The target was the protein component of ribonuclease P from Monoglobus, part of the enzyme that trims the 5′ leader from precursor transfer RNA.

Its sequence was: MKGIAVLKRNTDFRRLYRQGKSAVTSTLVVYAMPNRQGTDRLGLTAGKKVGCAVKRNRAKRRLRALFADYSIKRLSGSVKKSCDFVIVARAAAVDASPARLRADFETAVSKVIKAAGV

The site combined a largely hydrophobic strand surface, including Val24, Val29, Tyr31 and Val88, with a helix bearing Arg14, Tyr17, Arg18 and Gln19. Lys21, Lys48 and Arg90 added further positive charge.

The binder was an antibody Fv, numbered here sequentially along each chain, and it started as: VH: QVQLVQSGAEVKKPGSSVKVSCKASGGTYINLIMSWVRQAPGQGLEWMGGIIIVIEKANYAQKFQGRVTITADESTSTAYMELSSLRSEDTAVYYCARIQNDDGINVRRSPHALDIWGQGTTVTVSS VL: QSALTQPASVSASPGQSITISCTGTSSDIVMFIDASWYQQHPGKAPKLLIFDVKKRPSGVSHRFSGSKSGNTASLTISGLQAEDEADYYCASVTRDDEWVFGTGTKVTVL

Predicted starting complex, target first:
């Protein structure tokens, strides 16, 4: 399990913001919707209040690592439909404890997957 | 339910600026997409622009590009629209209205529907 | 300039049905999928009546229904009542996420 397919185009991100199911936590927001690609795709961004490029990149790295672990769990489980995901780091994601960030991630992903019916 | 409460009426001179606020309460703010729509006396609805609050990214109608600035402040759950270089034809009622994606429990609204509107802010531009 | 055209006015007597058309004039309009309709009483903010062409939000009377055919969306008000006297706007969104409102229709109850 290597290589997470990525969302690259601004139009893909905007589609998720406008049409995807979402869940908000204190450290992050997750958007998801089913796709027809046959594989999950991930877009990562950071809110403006996260700060400078170093802080934004740190937050994104932490979220990418969590999604990588989650992606493994999806492949080992009974996944019915691949999804596009957009995850937005909030300011607290930079320095939140690993346990808090993981708990928020898992809560948010569980909610959006259930809401999307997948 | 989310409610949107706007700032009060303003009287302005040509050439000045106005900044209208729109405070959201009763729900989650950061995942909102907020639009600004104006209506001149006896005229129809005119979209000015909007903002994707989670990333604080605004987009503007071509007509208002360069004169309008749309911002948001998460700490106060307030969106702002500032219109500069005011002219008499900018006399109108200014509305904020939202598009909200579902947070997993509530029925998702269409990305092409403005389901909750502020009460409107009357801006009068006269010399 | 609006790319969504509506009749300027429509009138009918109480109990009758009326239909308001909303016709797109540009291929950029996604009205066929996502048209929405708004009611506005004098001095009040618009209120969402119909989204996604024909869906009603909770609390909107079943007397309001939406449909589409080709490049035209329609709002039908059945069983017309005095409180239905208002302005009605359709709306759609371009592929560039710009909102377009229809020209508006004044409904008069005779």
């Amino acid at each position: 399990m290597k290589g997470i397919a990525v969302l690259k185009r601004n139009t893909d991100f905007r589609r998720l913001y406008r049409q995807g199911k979402s869940a908000v936590t204190s450290t992050l927001v997750v958007y998801a919707m089913p796709n027809r690609q046959g594989t999950d795709r991930l877009g990562l961004t950071a809110g403006k209040k996260v700060g400078c490029a170093v802080k934004r990149n740190r937050a994104k790295r932490r979220l990418r690592a969590l999604f990588a672990d989650y992606s493994i769990k999806r492949l080992s489980g009974s996944v019915k439909k691949s999804c596009d995901f957009v995850i937005v780091a909030r300011a607290a994601a930079v320095d939140a404890s690993p346990a808090r960030l993981r708990a928020d991630f898992e809560t948010a992903v569980s909610k959006v997957i259930k809401a999307a019916g997948v | 339910q989310v409610q949107l409460v706007q700032s009060g009426a303003e009287v302005k001179k040509p050439g000045s600026s106005v900044k209208v606020s729109c405070k959201a309460s009763g729900g989650t703010y950061i995942n909102l997409i907020m639009s600004w729509v104006r209506q001149a006396p006896g005229q129809g609805l005119e979209w000015m622009g909007g903002i994707i609050i989670v990333i604080e990214k605004a987009n503007y109608a071509q007509k208002f590009q360069g004169r309008v600035t749309i911002t948001a402040d998460e700490s106060t759950s307030t969106a702002y629209m500032e219109l500069s270089s005011l002219r008499s034809e900018d006399t109108a009622v200014y509305y904020c209205a939202r598009i909200q994606n579902d947070d997993g429990i509530n029925v998702r609204r269409s990305p092409h529907a403005l389901d909750i509107w502020g009460q409107g802010t009357t801006v009068t531009v006269s010399s | 300039q609006s790319a969504l055209t509506q009749p300027a006015s429509v009138s009918a007597s109480p109990g009758q049905s009326i239909t308001i058309s909303c016709t797109g004039t540009s291929s950029d309009i996604v009205m066929f999928i996502d048209a929405s309709w708004y009611q506005q009483h004098p001095g009040k903010a618009p209120k969402l009546l119909i989204f996604d062409v024909k869906k009603r939000p909770s609390g909107v009377s079943h007397r309001f229904s939406g449909s589409k055919s080709g490049n035209t969306a329609s709002l039908t008000i059945s069983g017309l009542q005095a409180e239905d006297e208002a302005d009605y706007y359709c709306a759609s969104v371009t592929r560039d996420d710009e909102w377009v409102f229809g020209t508006g229709t004044k409904v008069t109850v005779l």

Its first two heavy-chain loops laid aliphatic side chains against the target's strands and Tyr17, while the third ran along target residues 17 to 22. Heavy-chain Glu74 formed a salt bridge with target Arg90, and light-chain Asp97 paired with target Arg14 and Arg18. Each design was made from the best one so far, called the baseline, and compared with it. All structures and outcomes were computed, with the predicted interface as the basis for comparison, and none was measured.

The first design changed heavy-chain isoleucine 30 to tryptophan and proline 111 to aspartate, and predicted affinity fell sharply. Ile30 had rested against target Val24 and Arg90, and Pro111 against target Gln19. The variant could not be placed reliably on the target, so its contacts were unknown. Either the bulky indole or the loss of proline's backbone constraint might have been responsible.

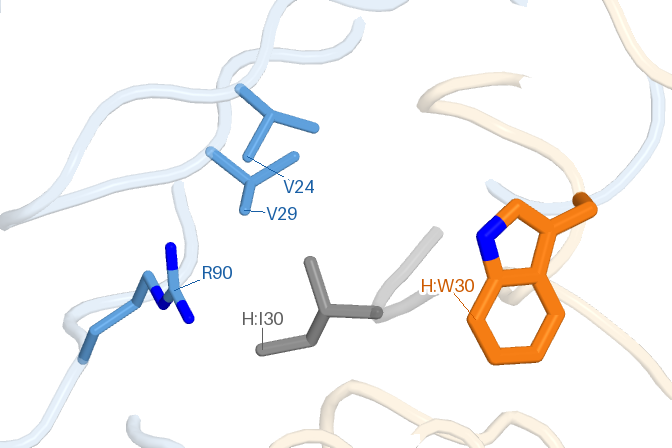
Heavy-chain isoleucine 30 to tryptophan, laid onto the earlier pose, with the old side chain in gray, the new one in orange and target Val24, Val29 and Arg90 in blue. Dashes in these pictures mark polar contacts in a single prediction; only those that persist from model to model count as bonds in the text.

Changing heavy-chain isoleucine 55 to leucine was expected to reduce affinity greatly. Ile55 had packed against target Tyr17, and with leucine no dependable binding arrangement emerged. Because the two residues are isomers, the result suggested a requirement for shape: isoleucine branches next to the backbone, and leucine one carbon farther out.

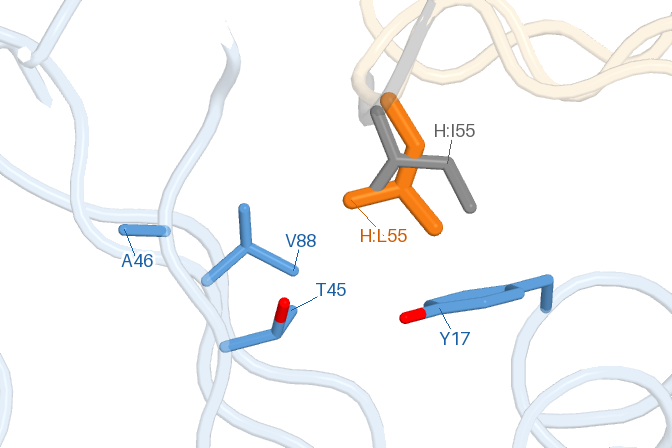
Heavy-chain isoleucine 55 to leucine, with target Tyr17, Thr45, Ala46 and Val88.

With the replacement of heavy-chain proline 111 to isoleucine, predicted affinity decreased. Both side chains lay against target Gln19, but heavy-chain Asn101 lost its hydrogen bond to the backbone of target Tyr17. Heavy-chain Lys57 also ceased to crowd the like charge of target Arg14, evidently without compensating. Proline may have mattered more for the loop's shape than for its own contact.

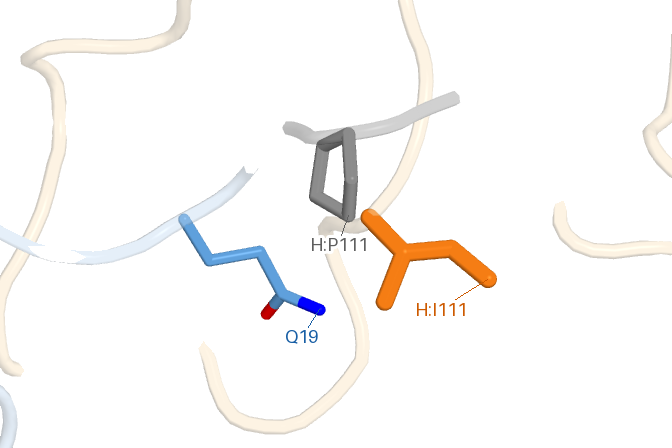
Heavy-chain proline 111 to isoleucine beside target Gln19, with the old binder laid onto the new pose.

A design combining heavy-chain isoleucine 52 to proline and arginine 108 to phenylalanine was expected to be a much weaker binder. Ile52 had contacted target Arg14 and Tyr17, whereas Arg108 had only grazed target Lys21. No credible complex was obtained. Proline could have distorted the second heavy-chain loop, although its effect was not separated from that of phenylalanine.

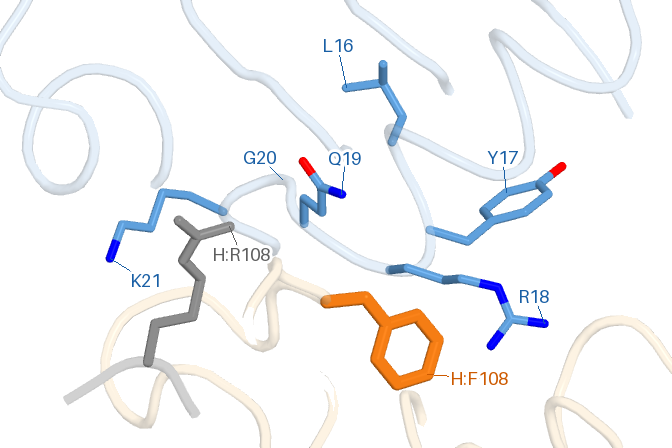
Heavy-chain arginine 108 to phenylalanine, laid onto the earlier pose near target residues Leu16 through Lys21.

The next design changed heavy-chain asparagine 31 to aspartate, isoleucine 52 to glutamate and arginine 108 to leucine, and predicted affinity fell steeply. Asn31 had hydrogen-bonded to target Ser22 and touched Val24, but the variant's position was too uncertain to assign contacts. Even on a basic target, carboxylates may have been costly at positions 31 and 52, where packing would strip away their water.

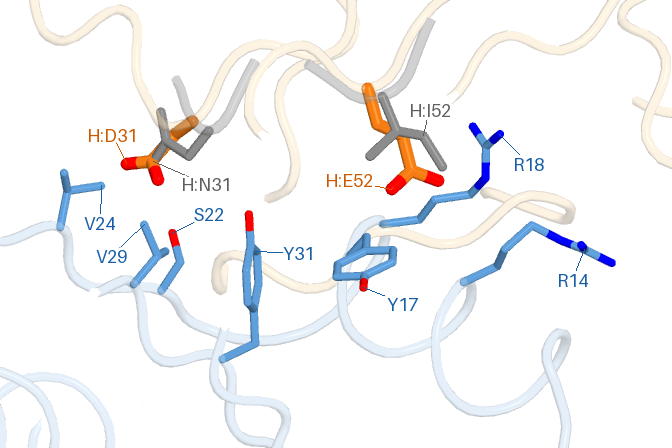
Heavy-chain asparagine 31 to aspartate and isoleucine 52 to glutamate, laid onto the earlier pose with target Arg14, Tyr17, Ser22 and Val24.

Changing heavy-chain glutamate 56 to arginine brought a large decrease in predicted affinity. Glu56 had lain against target Lys48, and the arginine variant found no well-defined placement. The likely difficulty was a longer, positive side chain facing target Lys48 and its neighbor Lys49.

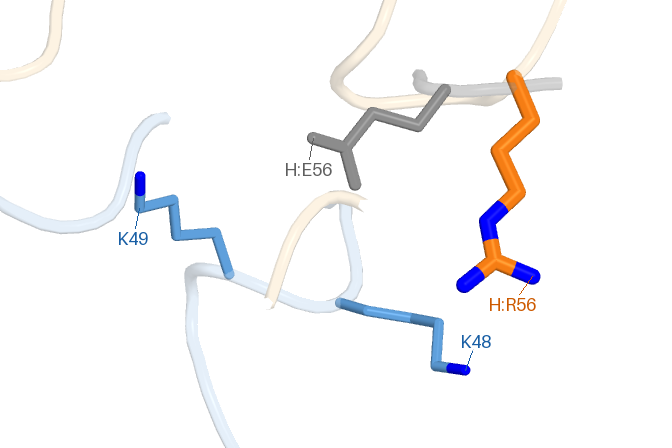
Heavy-chain glutamate 56 to arginine, with target Lys48 and Lys49.

Together, heavy-chain asparagine 31 to glutamine and asparagine 101 to leucine were expected to reduce affinity severely. Both asparagines had made hydrogen bonds, Asn31 to target Ser22 and Asn101 to the backbone of target Tyr17. Glutamine moved one amide outward and leucine removed the other, but without a trustworthy model of the complex neither could be singled out.

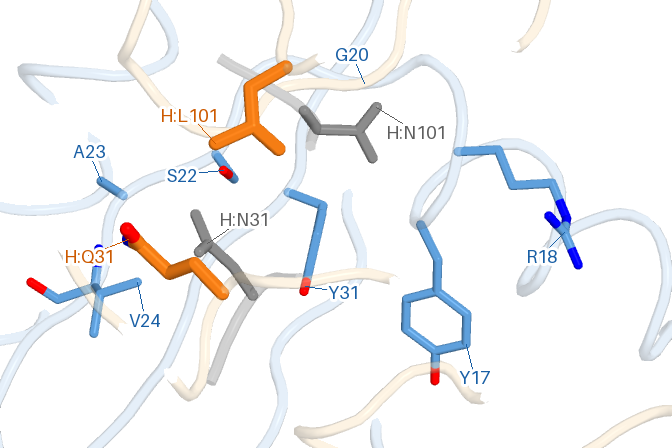
Heavy-chain asparagine 31 to glutamine and asparagine 101 to leucine, laid onto the earlier pose with target Tyr17, Arg18, Ser22 and Val24.

When heavy-chain valine 54 to serine was paired with light-chain aspartate 97 to asparagine, predicted affinity fell far below the baseline. Val54 had nestled among target Tyr17, Val29, Tyr31 and Val88, and Asp97 had bridged two target arginines. The new binding geometry was unresolved. Serine probably suited the hydrophobic cluster poorly, though the loss of charge could also have contributed.

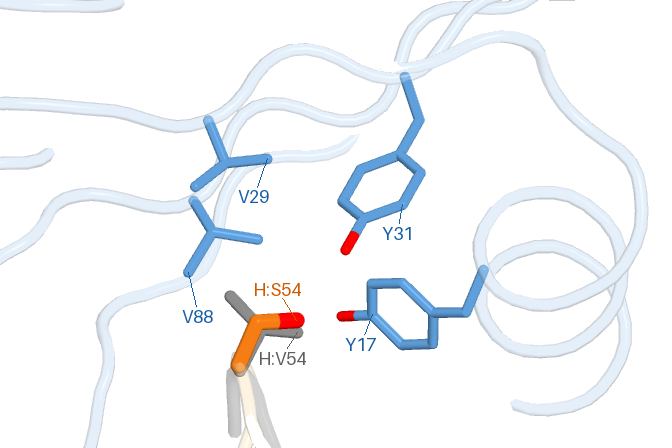
Heavy-chain valine 54 to serine, laid onto the earlier pose among target Tyr17, Val29, Tyr31 and Val88.

Another design carried heavy-chain isoleucine 52 to threonine and arginine 108 to aspartate, with light-chain aspartate 97 to isoleucine, and was expected to be a far weaker binder. It too lacked a reliable placement. Threonine offered less nonpolar surface to target Arg14 and Tyr17, and isoleucine could not reproduce the light-chain salt bridges, but the share of each replacement remained unknown.

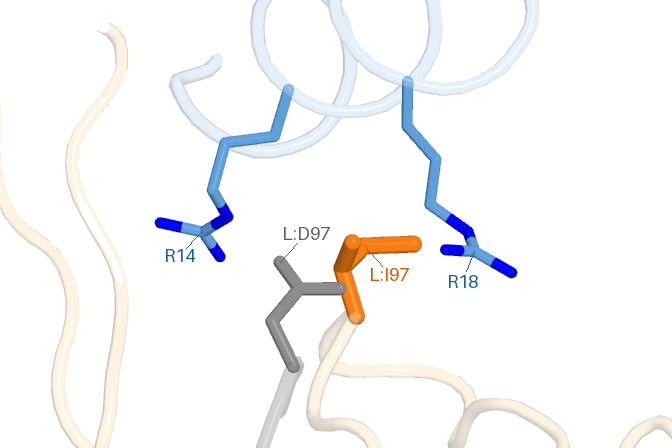
Light-chain aspartate 97 to isoleucine, with target Arg14 and Arg18.

The next design changed heavy-chain asparagine 31 to leucine and lysine 57 to glutamate, with light-chain aspartate 97 to leucine, and predicted affinity rose. Leu31 gave up the hydrogen bond to target Ser22 but packed against Ser22, Val24 and Tyr31. Glu57 turned a like-charge encounter with target Arg14 into a salt bridge, while light-chain Leu97 leaned on that arginine in place of the two former salt bridges. Elsewhere, heavy-chain Ile55 reached target Val88, and heavy-chain Asn101 lost its hydrogen bond.

Broader hydrophobic contact and relief of repulsion plausibly outweighed the polar interactions lost, although no replacement was tested alone. All three entered the baseline.

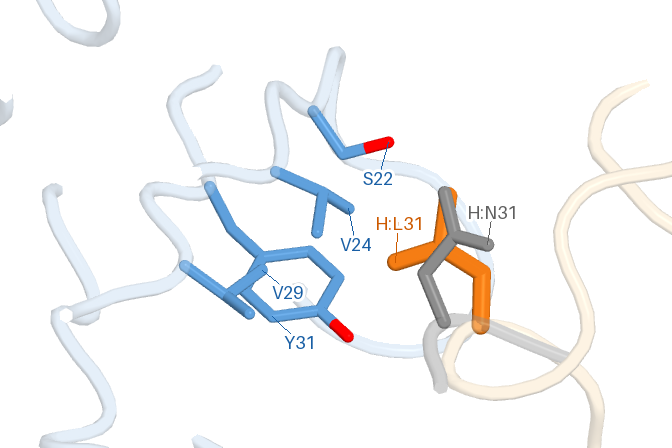
Heavy-chain asparagine 31 to leucine, with target Ser22, Val24, Val29 and Tyr31.

On this baseline, heavy-chain isoleucine 55 to valine and aspartate 103 to lysine were expected to enhance affinity. Val55 preserved both the branch near the backbone and the contacts with target Tyr17 and Val88. Asp103 had made no persistent contact, and Lys103 merely brushed target Lys21. These small differences did not explain the gain. Both replacements were carried forward.

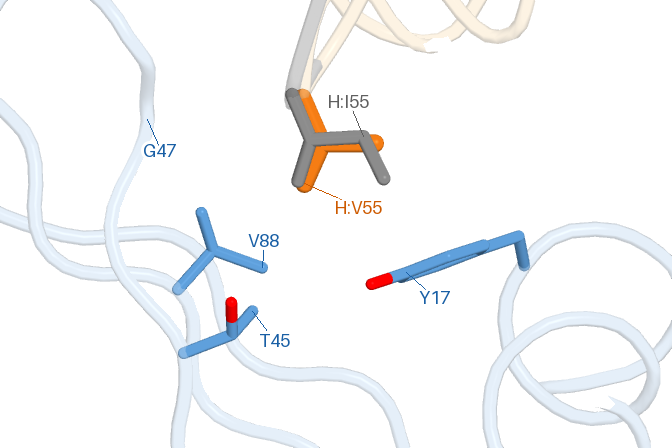
Heavy-chain isoleucine 55 to valine, with target Tyr17, Thr45, Gly47 and Val88.

With the replacement of heavy-chain alanine 113 to threonine, predicted affinity increased. Neither residue made steady contact with the target, but nearby heavy-chain Ser110 exchanged simple packing against target Gln19 for a hydrogen bond from its own backbone. Threonine may therefore have acted indirectly, by adjusting the third heavy-chain loop. It joined the baseline.

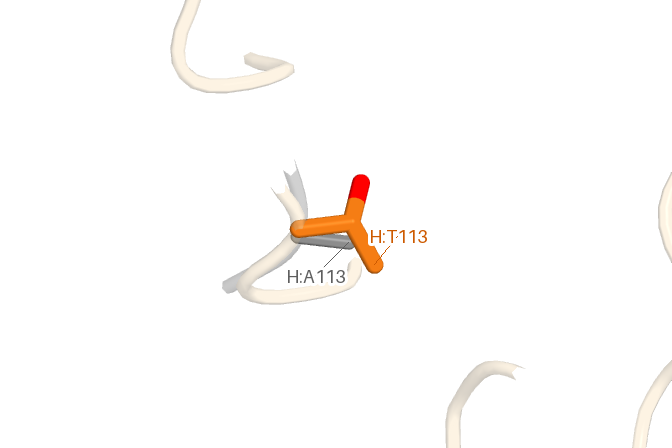
Heavy-chain alanine 113 to threonine, with no target residue near enough to be drawn.

A design changing heavy-chain valine 55 to aspartate, glutamate 56 to aspartate and asparagine 101 to valine showed a large fall in predicted affinity. Asp55 still touched target Tyr17 and gained a hydrogen bond to it, but lost Val88. The shorter Asp56 scarcely reached target Lys48, and Val101 kept little of the contact with target Arg18. Heavy-chain Val107 picked up target Lys21, while the bond from heavy-chain Ser110 disappeared. The new contacts apparently could not repay these scattered losses.

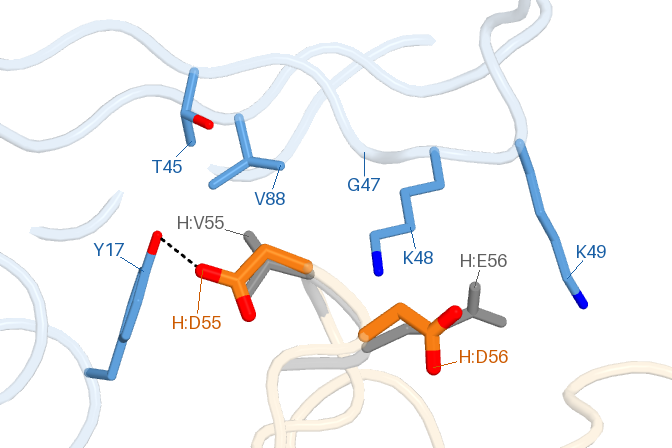
Heavy-chain valine 55 to aspartate and glutamate 56 to aspartate, with target Tyr17, Lys48, Lys49 and Val88.

Heavy-chain valine 54 to threonine, arginine 109 to lysine and serine 110 to glycine were together expected to reduce affinity greatly. Thr54 stayed against target Val29, Tyr31 and Val88 and hydrogen-bonded to Tyr31, but lost Tyr17 as the binder shifted. Arg109 and Ser110 had both held target Gln19, which their successors hardly touched. The loss could have arisen in either loop, through added polarity in one or added flexibility in the other.

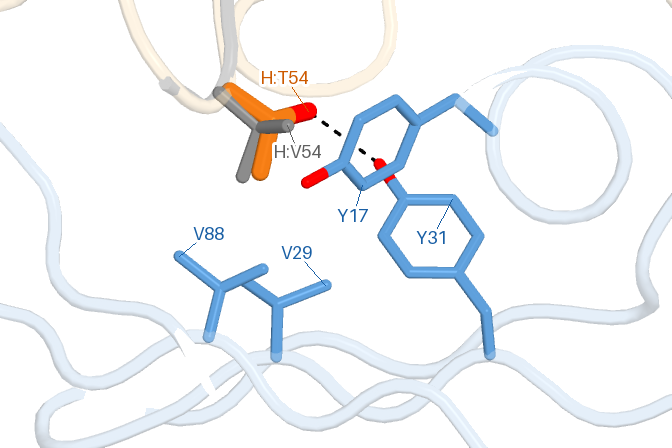
Heavy-chain valine 54 to threonine, with target Tyr17, Val29, Tyr31 and Val88.

Changing heavy-chain isoleucine 30 to phenylalanine, glutamate 56 to tyrosine and glutamate 57 to tyrosine made predicted affinity decrease sharply. The binder sat differently, and Phe30 lost the contacts with target Val24 and Arg90. Tyr56 remained against target Lys48. Tyr57 packed against and hydrogen-bonded to target Arg14, which Glu57 no longer engaged steadily in the baseline. Three rings may have been too bulky for the earlier fit, and removing two negative charges may have lessened attraction to the basic site.

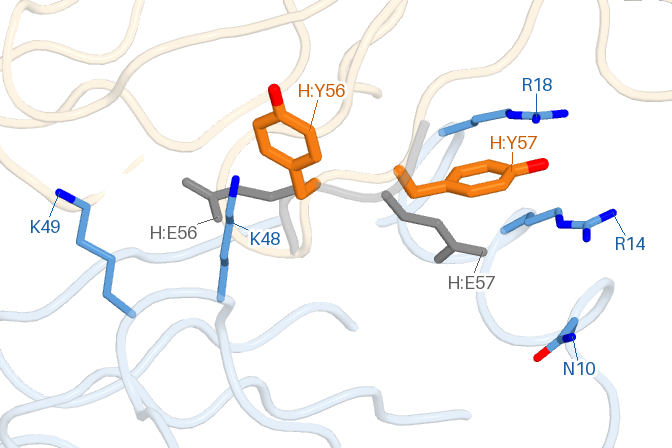
Heavy-chain glutamate 56 to tyrosine and glutamate 57 to tyrosine, with target Arg14, Arg18, Lys48 and Lys49.

A design with heavy-chain arginine 109 to methionine and serine 110 to alanine was expected to be a much weaker binder. The packing of Arg109 and the backbone hydrogen bond of Ser110, both involving target Gln19, gave way to glancing contacts. Since alanine has the same backbone groups as serine, the lost bond suggested that one or both original side chains had helped position the loop.

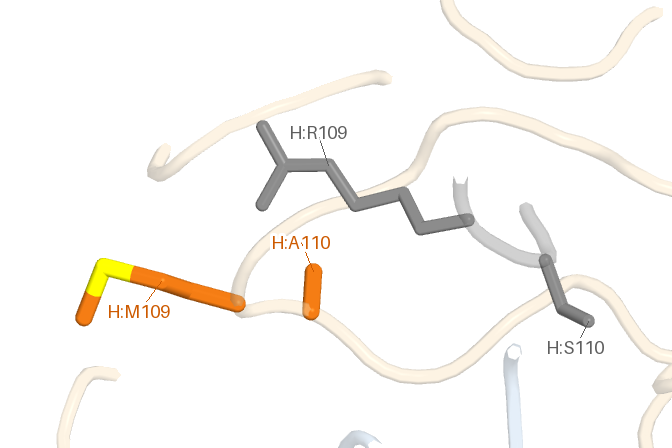
Heavy-chain arginine 109 to methionine and serine 110 to alanine, with the old binder laid onto the new pose and no target residue near enough to be drawn.

With the replacement of heavy-chain valine 55 to tryptophan, predicted affinity fell steeply. Valine had fitted against target Tyr17 and Val88, whereas the tryptophan variant yielded no convincing complex. The indole was probably too large for a position where even leucine had fared poorly.

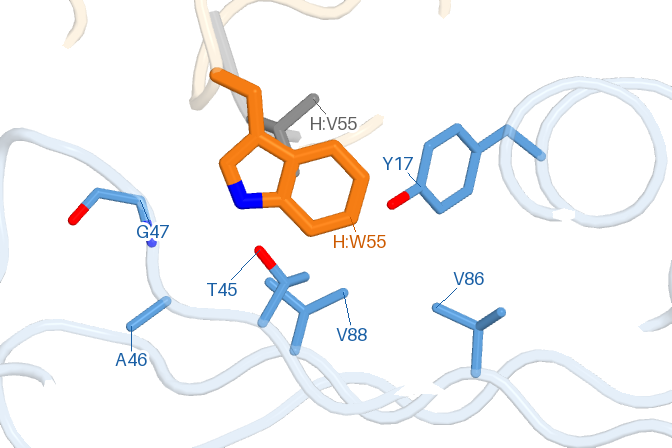
Heavy-chain valine 55 to tryptophan, with target Tyr17, Thr45, Val86 and Val88.

The best design overall was the one that introduced heavy-chain Thr113, and it also carried heavy-chain Leu31, Val55, Glu57 and Lys103 and light-chain Leu97. Its interface was modelled with confidence, and it was expected to be a far stronger binder than the starting Fv.

Its sequence was: VH: QVQLVQSGAEVKKPGSSVKVSCKASGGTYILLIMSWVRQAPGQGLEWMGGIIIVVEEANYAQKFQGRVTITADESTSTAYMELSSLRSEDTAVYYCARIQNDKGINVRRSPHTLDIWGQGTTVTVSS VL: QSALTQPASVSASPGQSITISCTGTSSDIVMFIDASWYQQHPGKAPKLLIFDVKKRPSGVSHRFSGSKSGNTASLTISGLQAEDEADYYCASVTRDLEWVFGTGTKVTVL

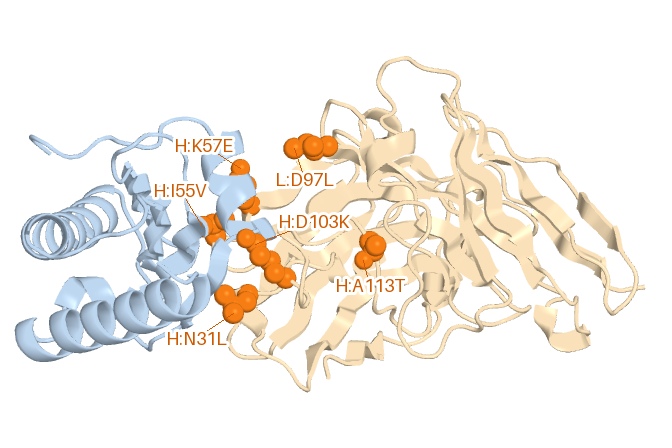
The whole final complex, with the target in pale blue, the binder in pale orange and side chains that differ from the start as orange spheres.

Against this target, the predictions favored a core of aliphatic heavy-chain residues. Ile30 and Leu31 covered target Val24, Ile33 and Ile52 met Tyr17, and Val54 and Val55 spanned Tyr17 and the strand surface at Val88. The evidence was clearest at position 55, which preferred a compact hydrophobic side chain branched next to the backbone.

Around that core, the favored design placed heavy-chain Glu56 by target Lys48 and Glu74 by Arg90, and had no positive charge at heavy-chain position 57. Its third heavy-chain loop held target Arg18 through Asn101 and His112, and Gln19 through Lys103, Arg109 and the Ser110 backbone, perhaps supported by Pro111 and Thr113. The predictions argued directly against leucine or tryptophan at heavy-chain position 55, arginine at 56 and isoleucine at 111. Less directly, through combined replacements, they disfavored aromatic bulk at heavy-chain position 30, polar side chains at 52, 54 and 55, and the loss of Arg109 and Ser110, and an extra hydrogen bond did not make up for disturbed packing.